The target is the cell division protein BolA from Gammaproteobacteria.

Target sequence: METNQVETLLKDALSLDEIIVKANGSHYEVIAVGTCFDGLRRLKREQLIYGPLMDTIKDGTIHAVSIRAFTPDEWQKERKFILPQ

Starting antibody Fv, numbered sequentially along each chain: VH: EVQLVESGGGLVQPGGSLRLSCAASGFTFSLKAMSWVRQAPGKGLEWVSLILYNGIAYYADSVKGRFIISRDNSKNTLYLQMNSLRAEDTAVYYCARVGAYPAMMVWGQGTTVTVSS VL: DIQLTQSPSFLSASVGDRVTITCRASQGVGKRLAWYQQKPGKAPKLLIYGASNLQSGVPSRFSGSGSGTEFKLTISSLQPEDFATYYCQQSRSLSSITFGQGTRLEIK

Co-folded model of the target and the binder:
Amino acid sequence: METNQVETLLKDALSLDEIIVKANGSHYEVIAVGTCFDGLRRLKREQLIYGPLMDTIKDGTIHAVSIRAFTPDEWQKERKFILPQ
Amino acid sequence: EVQLVESGGGLVQPGGSLRLSCAASGFTFSLKAMSWVRQAPGKGLEWVSLILYNGIAYYADSVKGRFIISRDNSKNTLYLQMNSLRAEDTAVYYCARVGAYPAMMVWGQGTTVTVSS
Amino acid sequence: DIQLTQSPSFLSASVGDRVTITCRASQGVGKRLAWYQQKPGKAPKLLIYGASNLQSGVPSRFSGSGSGTEFKLTISSLQPEDFATYYCQQSRSLSSITFGQGTRLEIK
């Protein structure tokens, strides 16, 4: 599955501000920024992202997903430590 | 072609109830956040409610406790159950597909609710 | 609750003019600001999302700018079909989405 297809899927499902998906073979890294994460602990945020991907994971297209989920306010503080500028 | 078609509007007395429906087509409804937005006659836009793909719902303060947003993904249908209706709920109600930041990416044509004796 | 105030509330301009509408938020909303166009008797249409991203199918004469508390919608060369009411909308939180009061644009 192309990374831009995963990005579009998640952005639409969760109304995200930003989404960055990197693939290394069948292993995917997801960085997601959205207001849907406000008030949620890490596990609940991961469950929100994992839900729309479940069918793709069950059919084997995506083997593993590493998730980092931020509220927009958290992202303002963390962005420069995670992305090259 | 993406389409959203609202129905269920009408005339209702104060204190009454009404259920709005929004039939969705042309996209994978079960994976999209959805929203209701209303517009009173001659007035601006007012957000009512939003529901995520998994059923988590959010409400404007003006409708909390009276309105219930829901979805039936097997029928590609969004609902708004409106209880304890008041005259100030009189409006055209729009169904919208929500996208990034969140913004209302696609709008239906609206259905009219009139709350009057 | 975050209040959005649009300036001006109405505007009359000529075809070919550059038009700017301002939306000011009572609190910072980052880039979570959208612009809509609504013609009489029709549903709103999304123009700009995320402060500056042009929605697919929207003419390139429309642009958005700003972040935080002050945002602008610009029409670089006004066309007759741009007669409409324009709304800004903030979405800092999914539990508190609000719209500006609207700006009515009339073509001279």

None of these binders has been made or assayed, so every structure and outcome here is a prediction.

Up, down, or flat: predicted binding after VH L52V? Sharply down. Leu52, in CDR-H2, only grazes target Ala13 and Cys36, yet the shorter valine leaves no reliable model of the complex. Such light contacts do not explain the loss.

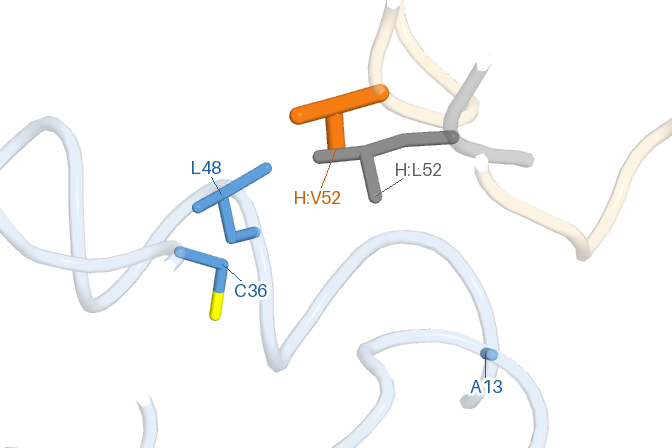
VH L52V near target Ala13, Cys36 and Leu48, with the old side chain gray, the new one orange and target residues blue. The close-ups each come from a single predicted structure, whose polar contacts are dashed; a bond that most other predictions lack is treated as absent in the text.

Would you call VH I56L a gain or a loss for predicted binding? Seemingly neither. Ile56, in CDR-H2, brushes target Leu48. Leucine makes no lasting contact, while VH Tyr53 picks up packing against Leu48. The parent sequence, the best design so far, stays unchanged.

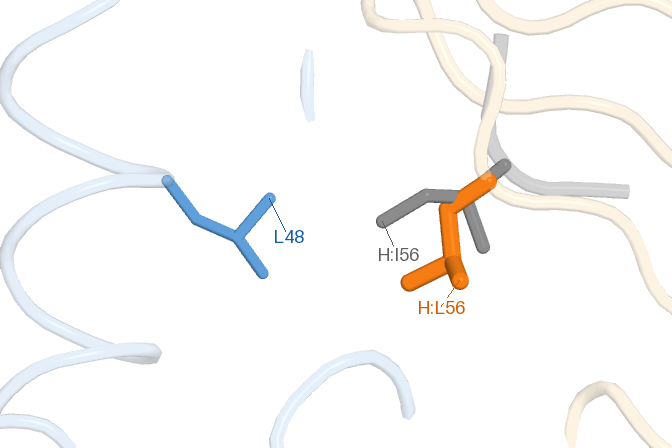
VH I56L beside target Leu48.

Should the VH Y58E candidate be considered a downgrade from the parent sequence? Yes, a predicted downgrade. Tyr58, in CDR-H2, just reaches target Cys36, and with glutamate the binding pose becomes uncertain. A charge may suit this spot less than a ring, though the contacts say little.

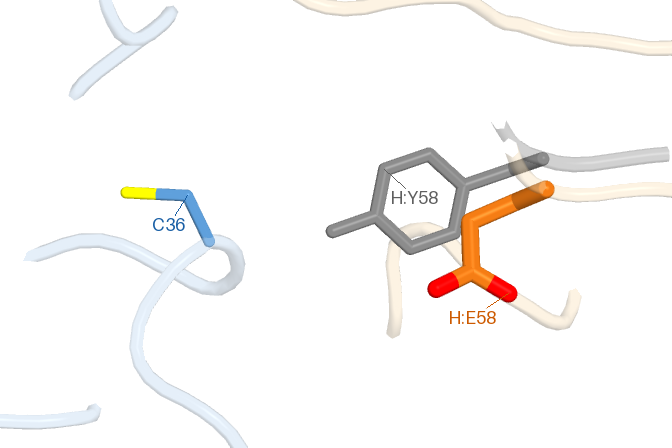
VH Y58E near target Cys36.

Up, down, or flat: modelled binding after VH P102L with VL R32F? Far down. Pro102, in CDR-H3, rests against target Ser15. Arg32, in CDR-L1, packs against target Asp17 and Pro72 and forms a salt bridge with Asp17. The candidate has no dependable pose. Phenylalanine cannot pair with a carboxylate and leucine may crowd Ser15, but their effects cannot be separated.

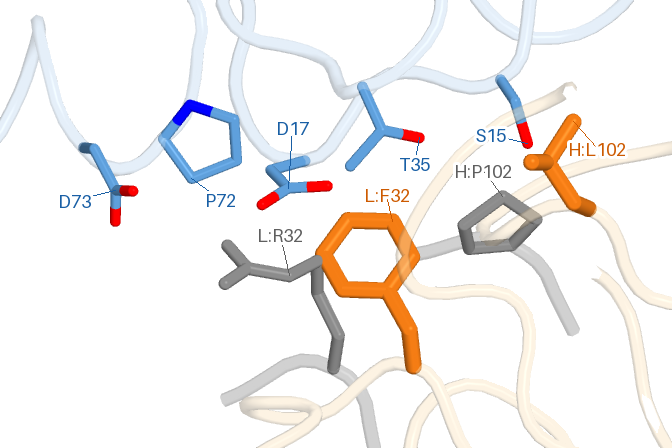
VH P102L and VL R32F around target Ser15, Asp17 and Pro72.

Is VH G99P with Y101H a gain or a loss for predicted binding? Seemingly a heavy loss. In CDR-H3, the Gly99 backbone hydrogen-bonds to target Ser15. Tyr101 bonds backbone to backbone with target Leu16, and both packs against Asp17 and bonds to its backbone. No trustworthy pose survives. Proline restricts the backbone and histidine is a smaller ring, so either could upset this arrangement.

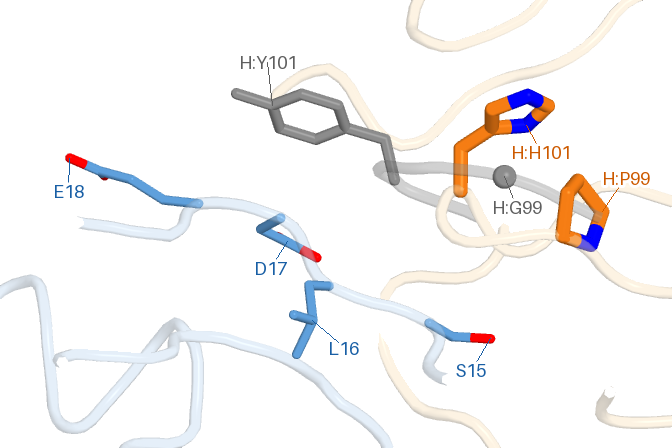
VH G99P and Y101H along target Ser15, Leu16 and Asp17.

Is VH A33K a downgrade? No, it is predicted to be a lateral move and is not kept. Ala33, in CDR-H1, skims target Asp12, Ala13 and Ser15. Lysine hydrogen-bonds to the backbone of Lys11, Asp12 and Leu14 and packs against Ala13 and Leu14. However, VH Gly99 and Tyr101 lose their bonds to Ser15 and Leu16, so the gains and losses may cancel.

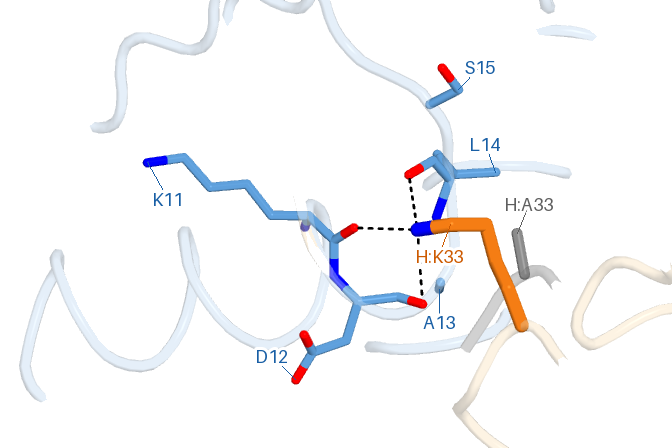
VH A33K beside target Lys11 through Ser15.

Up, down, or flat: predicted binding after VH L52E with VL R92Q? Steeply down. Leu52 lies at the edge of target Ala13 and Cys36, and Arg92, in CDR-L3, lightly touches target Thr35 and Asp73. The complex can no longer be modelled with confidence. Both replacements make the binder more negative against an acidic surface, which may hurt, but neither is tested alone.

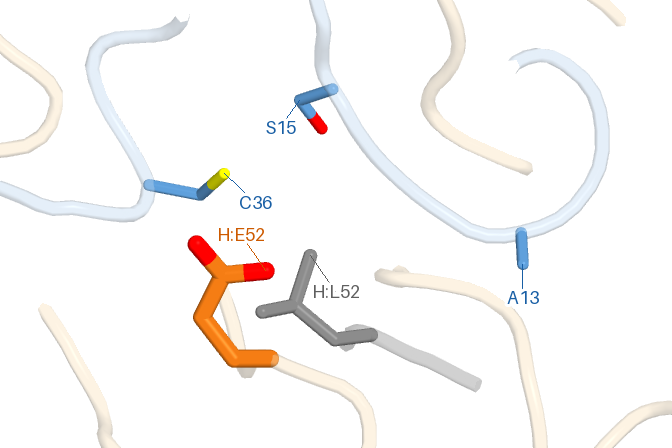
VH L52E near target Ala13, Ser15 and Cys36.

Would you count VL L94I as a gain or a loss? A wash, by prediction, so leucine stays. Leu94, in CDR-L3, packs against target Thr35 and Cys36. Isoleucine does the same and adds a bond from its backbone to Thr35. Either bulky hydrophobic side chain appears to serve.

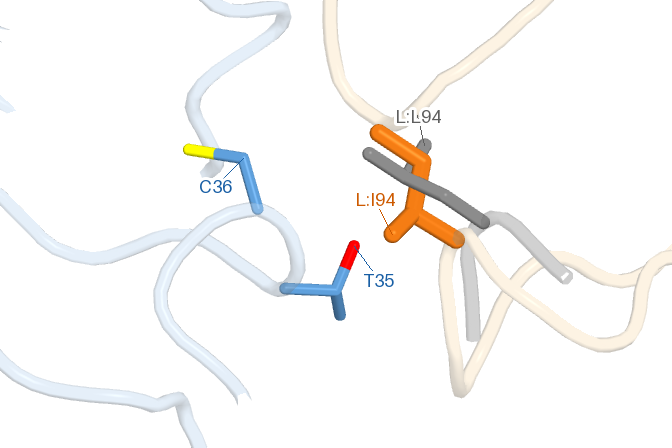
VL L94I against target Thr35 and Cys36.

Should VH P102G be considered a downgrade? No, it is a large predicted upgrade and becomes the parent sequence. Proline only packs against target Ser15, whereas glycine hydrogen-bonds to it through the backbone. VL Arg32 also gains bonds to Ser15 and packing on Thr35, while it leaves Pro72 and VL Leu94 leaves Thr35. Removing the ring frees a backbone NH and opens space, which probably lets both chains close around the serine.

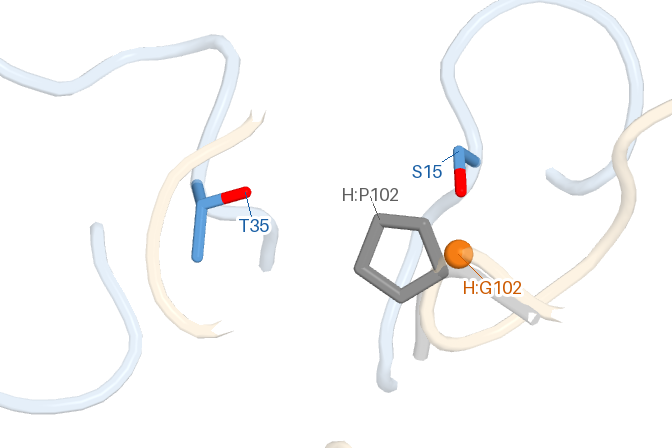
VH P102G near target Ser15 and Thr35.

Up, down, or flat: computed binding after VH A100Q? Up, and the replacement is carried forward. Ala100, in CDR-H3, packs against target Lys11. Glutamine keeps that contact and adds a hydrogen bond to the Asp17 backbone, a likely benefit of its length and polar tip.

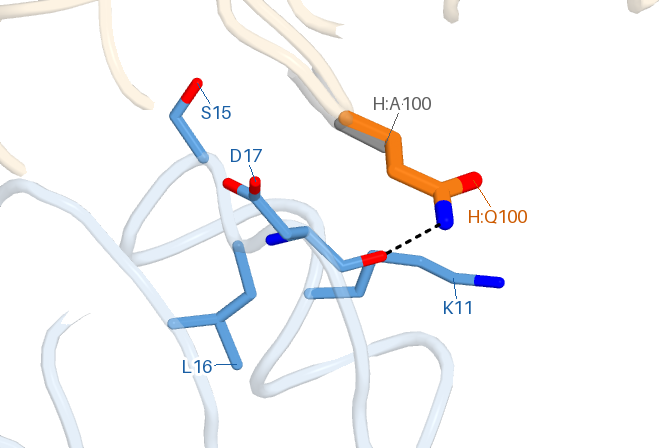
VH A100Q near target Lys11 and Asp17.

Is VH Y53L with VL R92Y a gain or a loss for predicted binding? Seemingly a major loss. Tyr53, in CDR-H2, lies against target Ala13, Leu14, Gly51 and Pro52 and bonds to the Leu48 backbone. Arg92 now forms a salt bridge with target Asp73. The candidate yields no convincing pose. It gives up both a broad ring on helical surface and a charge pair, and either may matter.

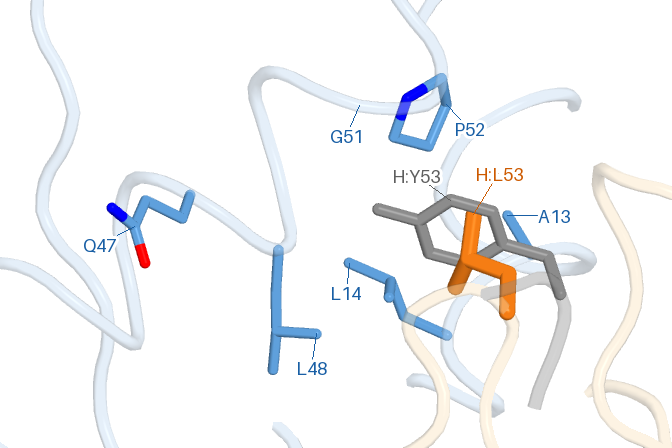
VH Y53L among target Ala13, Leu14, Leu48, Gly51 and Pro52.

Is VL R32T a downgrade from the parent sequence? Yes, a severe one in the prediction. Arginine bonds to target Ser15, packs against Asp17 and Thr35, and pairs with the Asp17 charge. Short, neutral threonine only grazes Asp17, Thr35 and Pro72. VH Gln100 and Gly102 also lose their hydrogen bonds to the target, suggesting that arginine steadies the wider network.

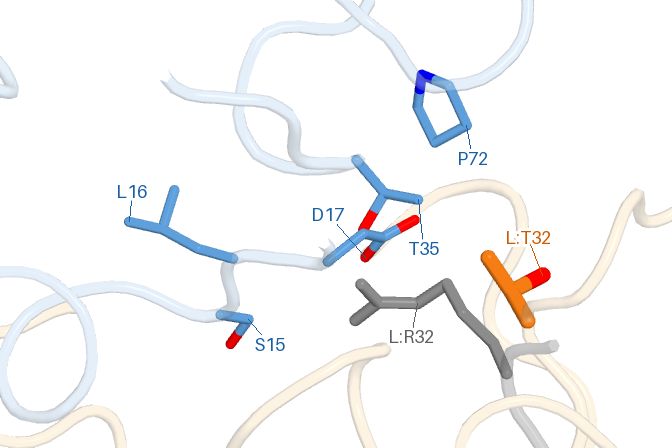
VL R32T near target Ser15, Asp17, Thr35 and Pro72.

Up, down, or flat: predicted binding after VH Y53F? Down. Phenylalanine keeps the packing against target Ala13, Leu14, Gly51 and Pro52 but lacks the hydroxyl that bonds to the Leu48 backbone. That missing bond is the likeliest cause.

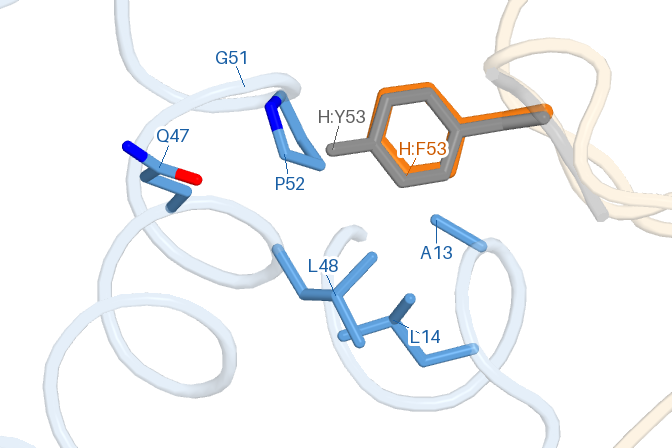
VH Y53F among target Ala13, Leu14, Leu48, Gly51 and Pro52.

Would you call VL L94A a gain or a loss? A large predicted loss. Leucine packs against target Cys36, while alanine scarcely reaches Thr35. VH Gly102 and VL Arg32 each lose a bond to target Ser15. Since isoleucine was tolerated, bulk here probably supports the neighboring contacts.

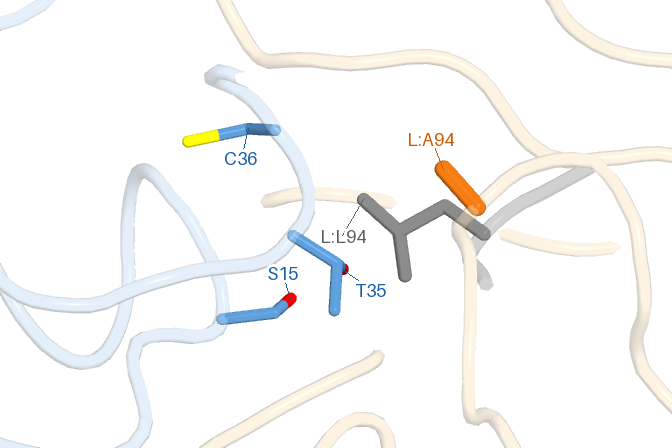
VL L94A near target Ser15, Thr35 and Cys36.

Should VH A33I with I56E be considered a downgrade? No, it is a predicted upgrade, and both replacements enter the parent sequence. Where Ala33 brushes target Asp12 and Ala13, isoleucine packs against Ala13, Leu14 and Ser15. Glu56 loses the faint touch on target Leu48 and finds no stable partner. VL Arg92 trades its Asp73 salt bridge for a backbone bond to Thr35, and VH Tyr53 loses its Leu14 packing and Leu48 bond. Fuller packing at position 33 is a plausible explanation, but neither replacement is isolated.

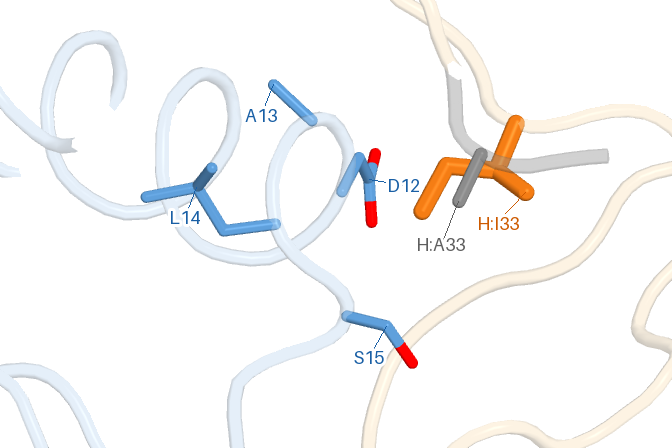
VH A33I against target Asp12 through Ser15.

Up, down, or flat: modelled binding after VH I33L with Q100M? Down, so neither is kept. Leu33 retains packing on target Ala13 but loses Leu14 and Ser15. Met100 still meets target Lys11 but lacks the amide that bonds to the Asp17 backbone. VH Tyr53 regains its Leu14 and Leu48 contacts and VL Leu94 reaches Ser15, apparently without making up the difference. Either replacement could be responsible.

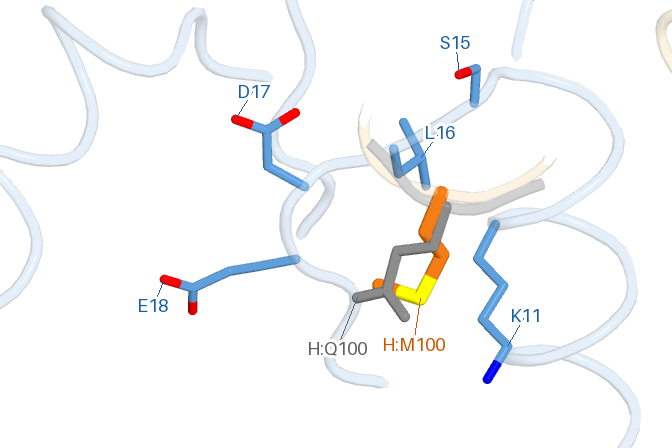
VH Q100M near target Lys11 and Asp17.

The best design carries VH A33I, I56E, A100Q and P102G. Its interface is modelled with confidence, and it is predicted to bind far better than the starting antibody.

Final sequence: VH: EVQLVESGGGLVQPGGSLRLSCAASGFTFSLKIMSWVRQAPGKGLEWVSLILYNGEAYYADSVKGRFIISRDNSKNTLYLQMNSLRAEDTAVYYCARVGQYGAMMVWGQGTTVTVSS VL: DIQLTQSPSFLSASVGDRVTITCRASQGVGKRLAWYQQKPGKAPKLLIYGASNLQSGVPSRFSGSGSGTEFKLTISSLQPEDFATYYCQQSRSLSSITFGQGTRLEIK

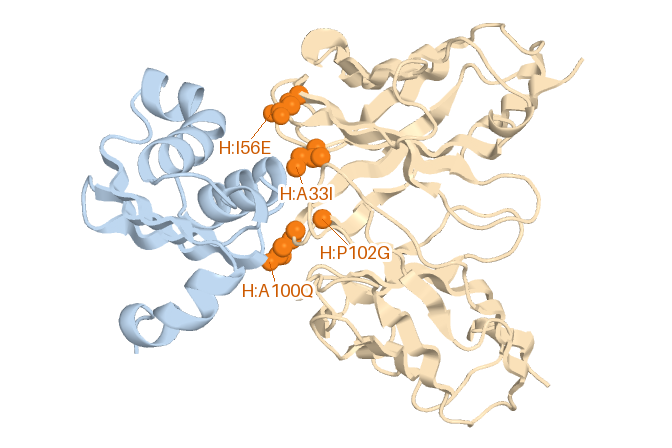
The final complex, with the target pale blue, the binder pale orange and the side chains that differ from the start shown as orange spheres.

The predictions favor a binder that surrounds target Ser15 through Asp17 with hydrogen bonds. In VH, that means glycine at 102 and glutamine at 100, alongside the original Gly99 and Tyr101. In VL, it means the long, positive Arg32, which reaches Ser15, Asp17 and Thr35. VL Arg92 adds a backbone bond to Thr35 and, in the final model, a salt bridge with target Asp38.

On the target's helices, the predictions favor hydrophobic packing by VH Ile33, with the caveat that it arrived together with Glu56, and by VH Tyr53 against Ala13, Gly51 and Pro52. Tyrosine is preferred to phenylalanine there, although its Leu48 bond is absent from the final model. VH Leu31 and Lys32 rest against target Leu9 and Asp12, and VH position 56 appears tolerant.

The changes to avoid are restoring proline at VH 102, shortening VL Arg32, shrinking VL Leu94 to alanine, and putting valine at VH 52 or glutamate at VH 58. Those last three positions show little direct contact with the target in the final model, yet the predictions favor keeping their bulky, uncharged side chains.